# Shaping an antibody against a Veillonella head decoration protein

Target, a Veillonella head decoration protein (possibly a single domain of it): MAKYFNESELSYKTLLAGTQQPVVTDVVKITPGEYVLGTLLANDGSGNFAPVASADSALGAVLLQDTTADDKKVLVAYTGEFLISGVICSDKKGPSDALVEAAKSVNIYFRKQSNKEVK

Starting antibody Fv: VH: EVQLLESGGGLVQPGGSLRLSCAASGFTFETSTMSWVRQAPGKGLEWVSSISGLLGDTYYADSVKGRFTISRDNSKNTLYLQMNSLRAEDTAVYYCARLDGAPSPRRNNEPVWGQGTTVTVSS VL: QAVLTQPASLSASPGASASLTCTLRSGISVGSKYIYWYQQKPGSPPQYLLRYKSDSDKQQGSGVPSRFSGSKDASANAGILLISGLQSEDEADYYCMISHDSGRVFGGGTKLTVL

The predicted pose of the binder on its target:
Amino acid sequence: MAKYFNESELSYKTLLAGTQQPVVTDVVKITPGEYVLGTLLANDGSGNFAPVASADSALGAVLLQDTTADDKKVLVAYTGEFLISGVICSDKKGPSDALVEAAKSVNIYFRKQSNKEVK
Amino acid sequence: EVQLLESGGGLVQPGGSLRLSCAASGFTFETSTMSWVRQAPGKGLEWVSSISGLLGDTYYADSVKGRFTISRDNSKNTLYLQMNSLRAEDTAVYYCARLDGAPSPRRNNEPVWGQGTTVTVSS
Amino acid sequence: QAVLTQPASLSASPGASASLTCTLRSGISVGSKYIYWYQQKPGSPPQYLLRYKSDSDKQQGSGVPSRFSGSKDASANAGILLISGLQSEDEADYYCMISHDSGRVFGGGTKLTVL
């Protein structure tokens, strides 16, 4: 049986790598800016989330939407399993090994994208 | 290749209704904020409405609030604009667009416009 | 007061430069905004040119020649589209756009004539 993909249905799932870890979501305040789905975020100490650089040592959330500079509150995931190819840091790189390890302490796990054939 | 293709335009009487559709392909539609922009004959561009990707939050220009409803069907990669209580001043070419988006090394977020569909509201 | 103001028309010679302004209303700072620029030729939909927030946060559209560039003039509270080495195919309408009040706002457009 051939299996067809709908591109819109798959784009959300290309960020989530699995369901073994719960995805806990929230709407949070964000420092103004244009960010993309999968941007790694940390609380800036004033109650706003902001993107982290790839070499930073802490994070608190994964952005679940694209943003405009006018968006003040945005959807994030606090926890879950994410494809490493689907996340990005403020310096436009993937997370460093140090950031990957720091993420585990807040129940954020990064996985390599699987090579699964489309039927 | 990224494509947006509008349909559903036509001639309608004042007070009538019309539903526009926009078929999207070549990008991650589900996560993209999509917009309708209109251009009256000989006039500039006017933003009409937007809908966010995953949350589905909707936003409207004051000129269309209460009369127009934007929606999307992510399973069909299709954006819609339901236009009710149409007026002569709604006469325009209606464009489907992804108007903005930060660059991403992982996905094409570049702005893109459709070819437009013409709506004419007259007696 | 319009949120974005663009001059209605501008003329320049082939090979010269054109500086197209997009002035924000008092009370809205250009520094905090991403300025999007679109080109529209007669009978065609708009086409994306570039976006500019700062020199470290900008994007040239795919296939857009490097002679198109974005900047800002903070003292004039304006976004700037610079087109250098003008060619006849640059004759078009140019629109700026920002995100504002959870919506989008376009400028009135500038008709560039290359003579």

Antibody residues are marked HC (heavy chain) or LC (light chain) and numbered sequentially along each chain; unmarked residues belong to the target. All structures and binding effects here are computed estimates, which only experiments could confirm.

The site consisted mostly of loops, notably Gly33–Leu37 and Leu64–Asp71, which carry the acidic Glu34, Asp66 and Asp70. Initially, LC Tyr34, LC Tyr36 and LC Arg51 surrounded Glu34, while CDR-H3 reached across to Asp66, Gly86 and Ile88. Each round mutated the best design so far, called the parent.

## CDR-H3 and its neighbouring loops

Round 1 introduced HC Gly26→Lys/Gly101→His/Ala102→Tyr. HC Gly26 had no stable contact, HC Gly101 grazed Glu34, and HC Ala102 rested against it. The variant scored far below the parent and could not be placed reliably on the target. Adjacent bulky rings may have crowded Glu34.

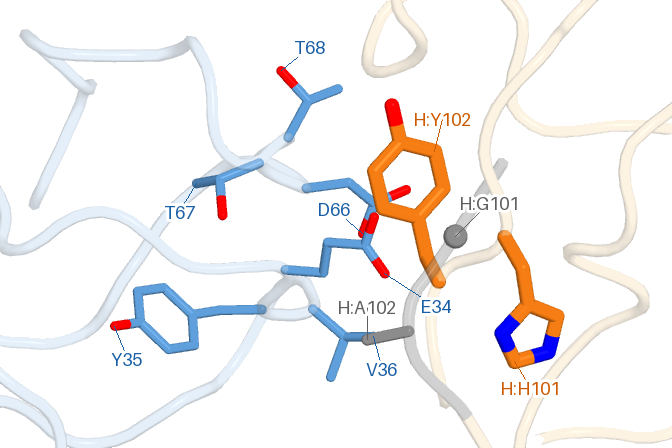
HC Ala102→Tyr/Gly101→His near Glu34, Tyr35 and Asp66, with old side chains gray, new ones orange and target residues blue. Here and below, any dashes link polar atoms that lie close in one sampled model; a bond that most other predictions lack is treated as absent in the text.

Round 2 made HC Leu54→Met/Ala102→Pro/Arg107→Tyr. HC Leu54 had touched Tyr12 and HC Ala102 Glu34, while HC Arg107 lay against Leu37 and formed a salt bridge with Asp66. The combination was predicted to be beneficial and became the parent. HC Met54 retained Tyr12, HC Tyr107 packed against and hydrogen-bonded to Asp66, and HC Pro102 nestled among Glu34, Tyr35, Val36 and Asp66. Proline's compact ring plausibly filled space while stiffening the loop, although its contribution was not isolated.

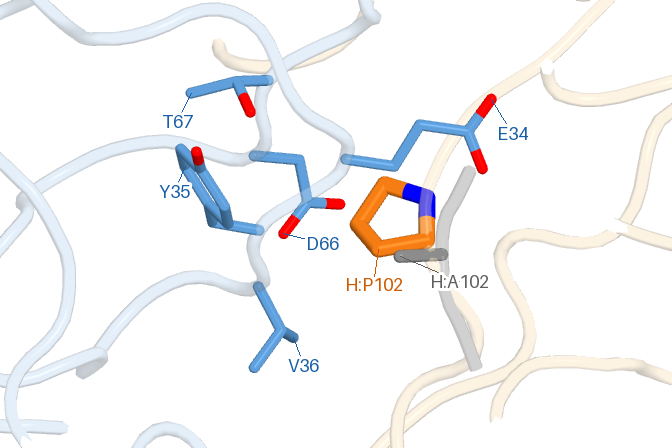
HC Ala102→Pro beside Glu34, Tyr35, Val36 and Asp66.

Round 3 combined HC Ser52→Tyr/Tyr59→Phe/Asp100→Gly/Arg106→Tyr. HC Ser52 had brushed Asp71, HC Tyr59 had no regular partner, and HC Arg106 skimmed Leu15, Leu37 and Gly86. HC Asp100 sat against Thr68, near the similarly charged Glu34. The set was predicted to be strongly deleterious, with no dependable binding geometry. Any relief of charge repulsion was apparently outweighed.

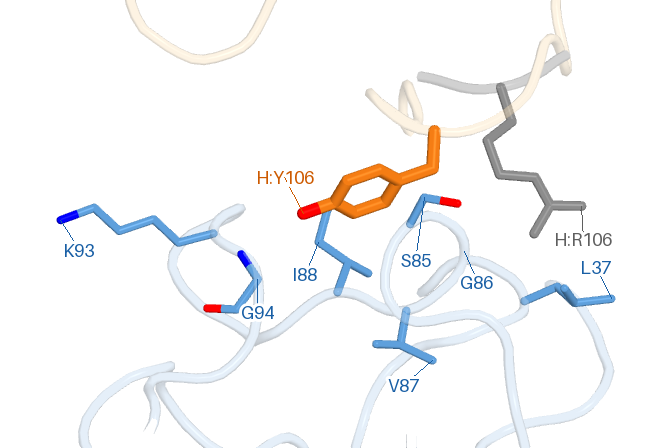
HC Arg106→Tyr near Leu37, Ser85 and Gly86.

Round 4 joined HC Glu30→His/Tyr59→His/Pro102→Tyr with LC Tyr34→Val. HC Glu30 had grazed Leu10 and Ser11, HC Tyr59 was unengaged, and HC Pro102 occupied its niche beside Val36. LC Tyr34 covered Gly33, Glu34 and Ala69 and hydrogen-bonded to the Glu34 backbone. This design scored far below the parent, and its placement was uncertain. Overfilling the proline's niche or removing the LC aromatic ring could each account for that.

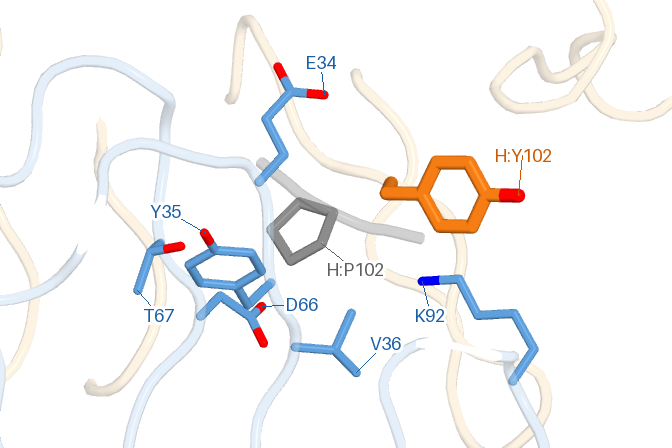
HC Pro102→Tyr with Glu34, Tyr35, Val36 and Asp66.

Round 5 tried HC Thr28→Ser/Ser52→Thr/Arg106→Tyr. The old residues had only light contacts, respectively with Ser11, Asp71 and the patch around Gly86. The prediction was strongly deleterious. HC Ser28 hydrogen-bonded to the Leu10 backbone, HC Thr52 still brushed Asp71, and HC Tyr106 leaned on Gly86. However, packing was lost between HC Tyr107 and Asp66 and between LC Tyr34 and Gly33, suggesting that peripheral gains came at the centre's expense.

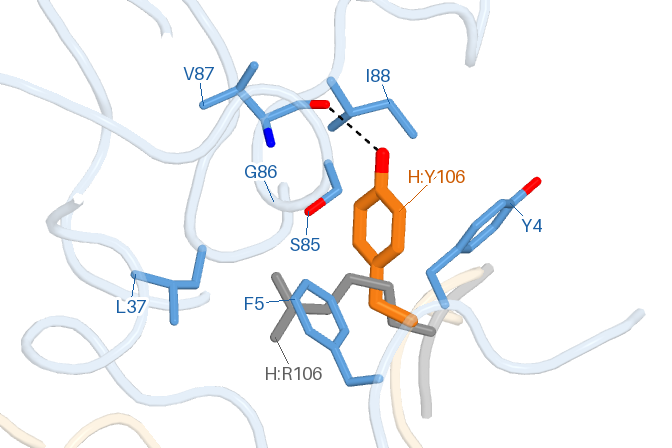
HC Arg106→Tyr amid Leu37, Gly86 and Ile88.

## CDR-H2 and the Gln65–Asp70 stretch

Round 6 made the single mutation HC Gly53→Ala, at a position without a lasting contact. It scored above the parent and was carried forward. The alanine packed against Gln65, HC Thr31 gained a backbone-to-backbone hydrogen bond with Asp66, HC Thr33 met Thr68, and HC Pro105 met Ile88, although HC Tyr107 left Asp66. The added methyl probably filled a small gap and settled the neighbouring loops.

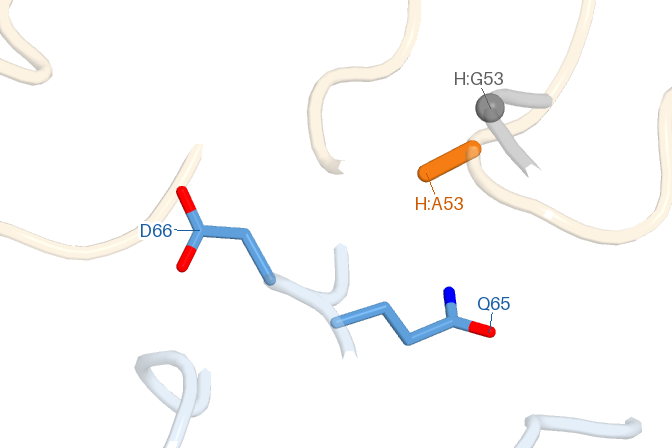
HC Gly53→Ala beside Gln65 and Asp66.

Round 7 paired HC Gly101→Glu with LC Ser99→Thr/Gly103→Ser. HC Gly101 had skimmed Glu34, Thr67 and Thr68, LC Ser99 grazed Ala69 and Asp70, and the LC Gly103 backbone hydrogen-bonded to Asp70. The variant scored far below the parent and gave no trustworthy complex. Glutamate may have brought both bulk and repulsion into a tight, acidic spot.

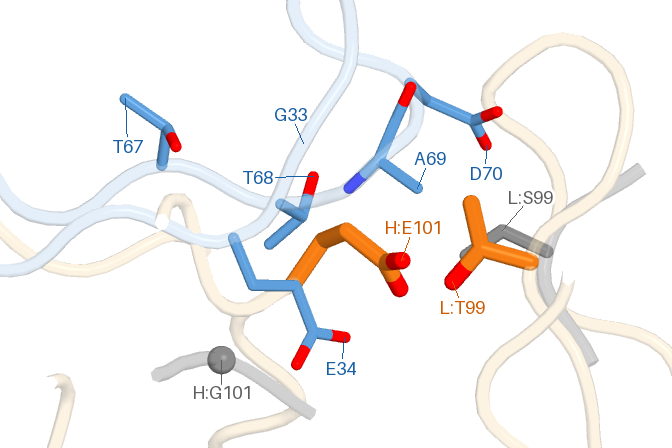
HC Gly101→Glu and LC Ser99→Thr, overlaid on the parent's pose near Glu34, Thr68 and Asp70.

Round 8 tested HC Ser52→Thr/Ala53→Ile/Met54→Gly/Tyr107→Phe. HC Ser52 had brushed Asp71, HC Ala53 touched Gln65, and HC Met54 lay across Tyr12, Gln65 and Leu75; HC Tyr107 had no steady partner. These mutations were predicted to be highly deleterious, leaving the binding mode unresolved. Glycine removed methionine's hydrophobic surface, and branched isoleucine may not have fitted where alanine did.

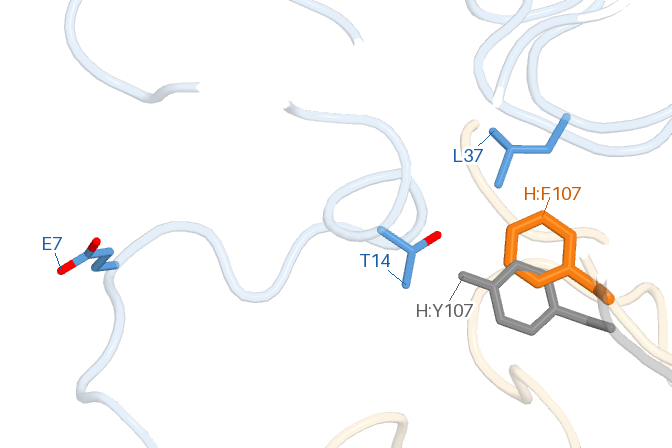
HC Tyr107→Phe with Glu7, Thr14 and Leu37.

## The Gly86 edge

Round 9 introduced HC Ala53→Gly/Arg106→Tyr and LC Ser102→Gly. In the parent, HC Ala53 touched Gln65 and LC Ser102 grazed Asp70 and Lys72. HC Arg106 now rested on Gly86 and hydrogen-bonded to the Leu37 and Gly86 backbones. The result scored far below the parent. HC Tyr106 contacted Leu10 and Gly86 and bonded to the Ser85 backbone, while LC Gly102 brushed Asp70. HC Tyr107 regained Asp66, and the LC His100 backbone bonded to Asp70. However, the contacts gained in round 6 disappeared, so losing the alanine probably explained part of the drop.

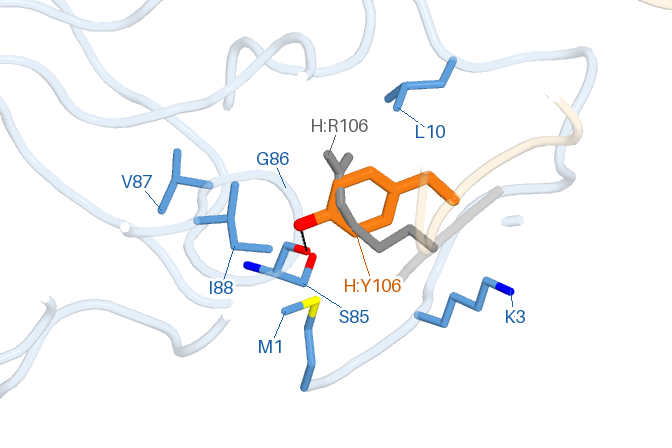
HC Arg106→Tyr near Leu10, Ser85 and Gly86.

Round 10 combined HC Met54→Tyr/Arg106→Lys with LC Asp57→Trp/Ser102→Lys. HC Met54 had covered Tyr12, Gln65 and Leu75, and HC Arg106 linked Leu37 and Gly86. LC Asp57 was unengaged, and LC Ser102 skimmed Asp70 and Lys72. Predicted to be strongly deleterious, the variant had no reliable orientation. Lysine keeps arginine's charge but lacks its forked hydrogen-bonding group, one possible cause among several.

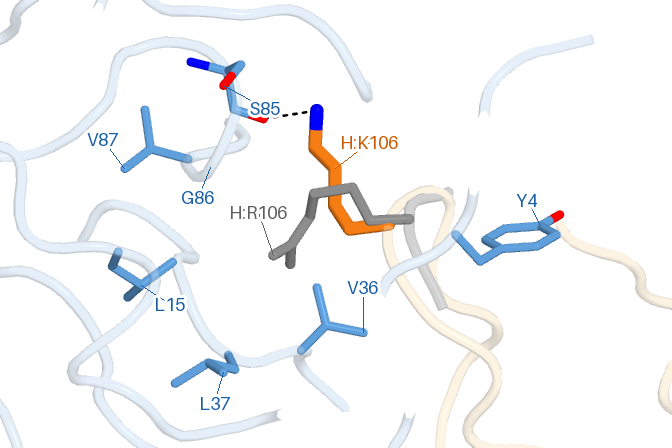
HC Arg106→Lys beside Leu15, Leu37 and Gly86.

## CDR-H1 and the CDR3 loops at the acidic surface

Round 11 made only HC Thr33→His, where threonine had packed against Thr68. It scored below the parent. Histidine kept that contact, HC Thr28 and HC Tyr107 picked up Leu10, and the LC Ser102 backbone bonded to Asp70. These contacts did not explain the decline.

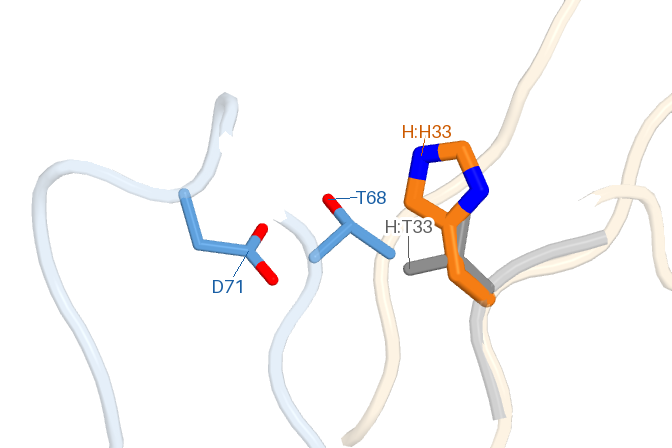
HC Thr33→His with Thr68 and Asp71.

Round 12 brought together HC Gly101→Ala/Arg106→Asn/Asn109→Asp and LC Tyr34→Asn. HC Gly101 had grazed Glu34, Thr67 and Thr68. The others supplied hydrogen bonds: HC Arg106 to Leu37 and Gly86, HC Asn109 to Asp66, and LC Tyr34 to Glu34. The design scored far below the parent, without a credible docking arrangement. Aspartate could have repelled Asp66, and the shorter asparagines may not have reached the old partners.

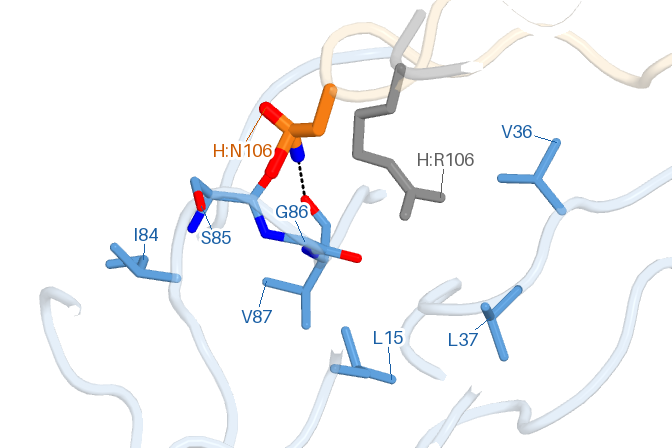
HC Arg106→Asn near Leu37, Ser85 and Gly86.

Round 13 tried HC Glu30→Lys/Pro102→Trp/Arg106→Val. HC Glu30 had rested on Ser11, HC Pro102 lay between Glu34–Val36 and Asp66, and HC Arg106 held Leu37 and Gly86. The effect was predicted to be severely deleterious, and the new contacts could not be assigned. Tryptophan was probably too large for the niche, and valine's side chain cannot form hydrogen bonds.

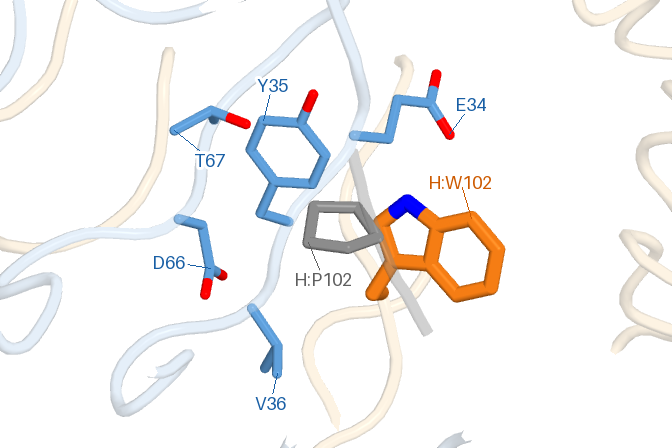
HC Pro102→Trp, overlaid on the parent's pose beside Glu34, Val36 and Asp66.

Round 14 joined HC Ser32→Lys with LC Ser99→Ala/Ser102→Gly/Gly103→Ser. HC Ser32 had lightly touched Asp66, both LC serines grazed Asp70, and the LC Gly103 backbone bonded to it. The variant scored above the parent and replaced it. HC Lys32 packed against Asp66 and formed a salt bridge with it. LC Ala99 rested on Asp70, which accepted backbone hydrogen bonds from LC Asp101 and LC Gly102, while LC Ser103 only brushed it. Charge pairing and a closer CDR-L3 fit may both have helped.

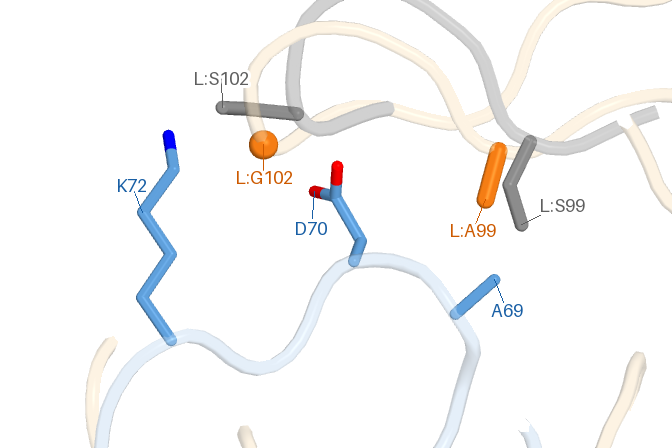
LC Ser102→Gly/Ser99→Ala around Ala69, Asp70 and Lys72.

Round 15 made only HC Gly101→Arg, where glycine had skimmed Glu34, Thr67 and Thr68. It scored far below the parent and yielded no convincing complex. Although a positive charge should suit this acidic surface, the position probably lacked room or needed glycine's backbone flexibility. That would also fit the histidine, glutamate and alanine variants.

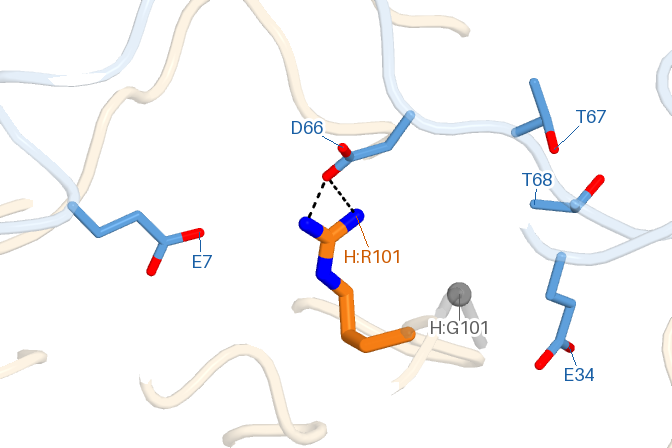
HC Gly101→Arg near Glu34, Asp66 and Thr68.

## The whole interface

The best design came from round 14 and scored far above the start. It carried HC Ser32→Lys/Gly53→Ala/Leu54→Met/Ala102→Pro/Arg107→Tyr and LC Ser99→Ala/Ser102→Gly/Gly103→Ser.

Final sequence: VH: EVQLLESGGGLVQPGGSLRLSCAASGFTFETKTMSWVRQAPGKGLEWVSSISAMLGDTYYADSVKGRFTISRDNSKNTLYLQMNSLRAEDTAVYYCARLDGPPSPRYNNEPVWGQGTTVTVSS VL: QAVLTQPASLSASPGASASLTCTLRSGISVGSKYIYWYQQKPGSPPQYLLRYKSDSDKQQGSGVPSRFSGSKDASANAGILLISGLQSEDEADYYCMIAHDGSRVFGGGTKLTVL

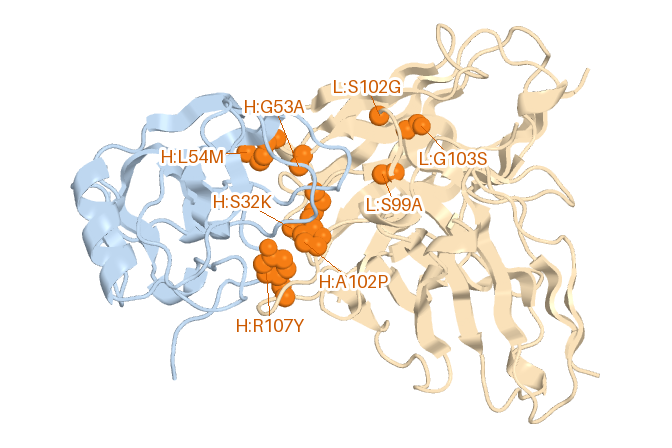
The final complex, with the target pale blue, the antibody pale orange and the changed side chains as orange spheres.

The predictions favor a binder that gives the target's central acids polar or positive partners. Glu34 takes LC Tyr34, LC Tyr36 and LC Arg51. Asp66 takes HC Lys32, HC Asn109 and the HC Thr31 backbone, and Asp70 takes LC Arg104 and the CDR-L3 backbone.

Around these, they favor compact residues: HC Gly101, HC Pro102, HC Ala53 against Gln65 and HC Thr33 against Thr68. At the edges, hydrophobic HC Met54, HC Leu55 and HC Pro105 meet Leu75, Val27 and Ile88 respectively, while HC Arg106 hydrogen-bonds to the target's backbone.

Single mutations argue most directly against arginine at HC 101, histidine at HC 33 and glycine at HC 53. The predictions also discourage aromatics at HC 102 and replacing HC Arg106 or LC Tyr34, though those changes were tested only in combination.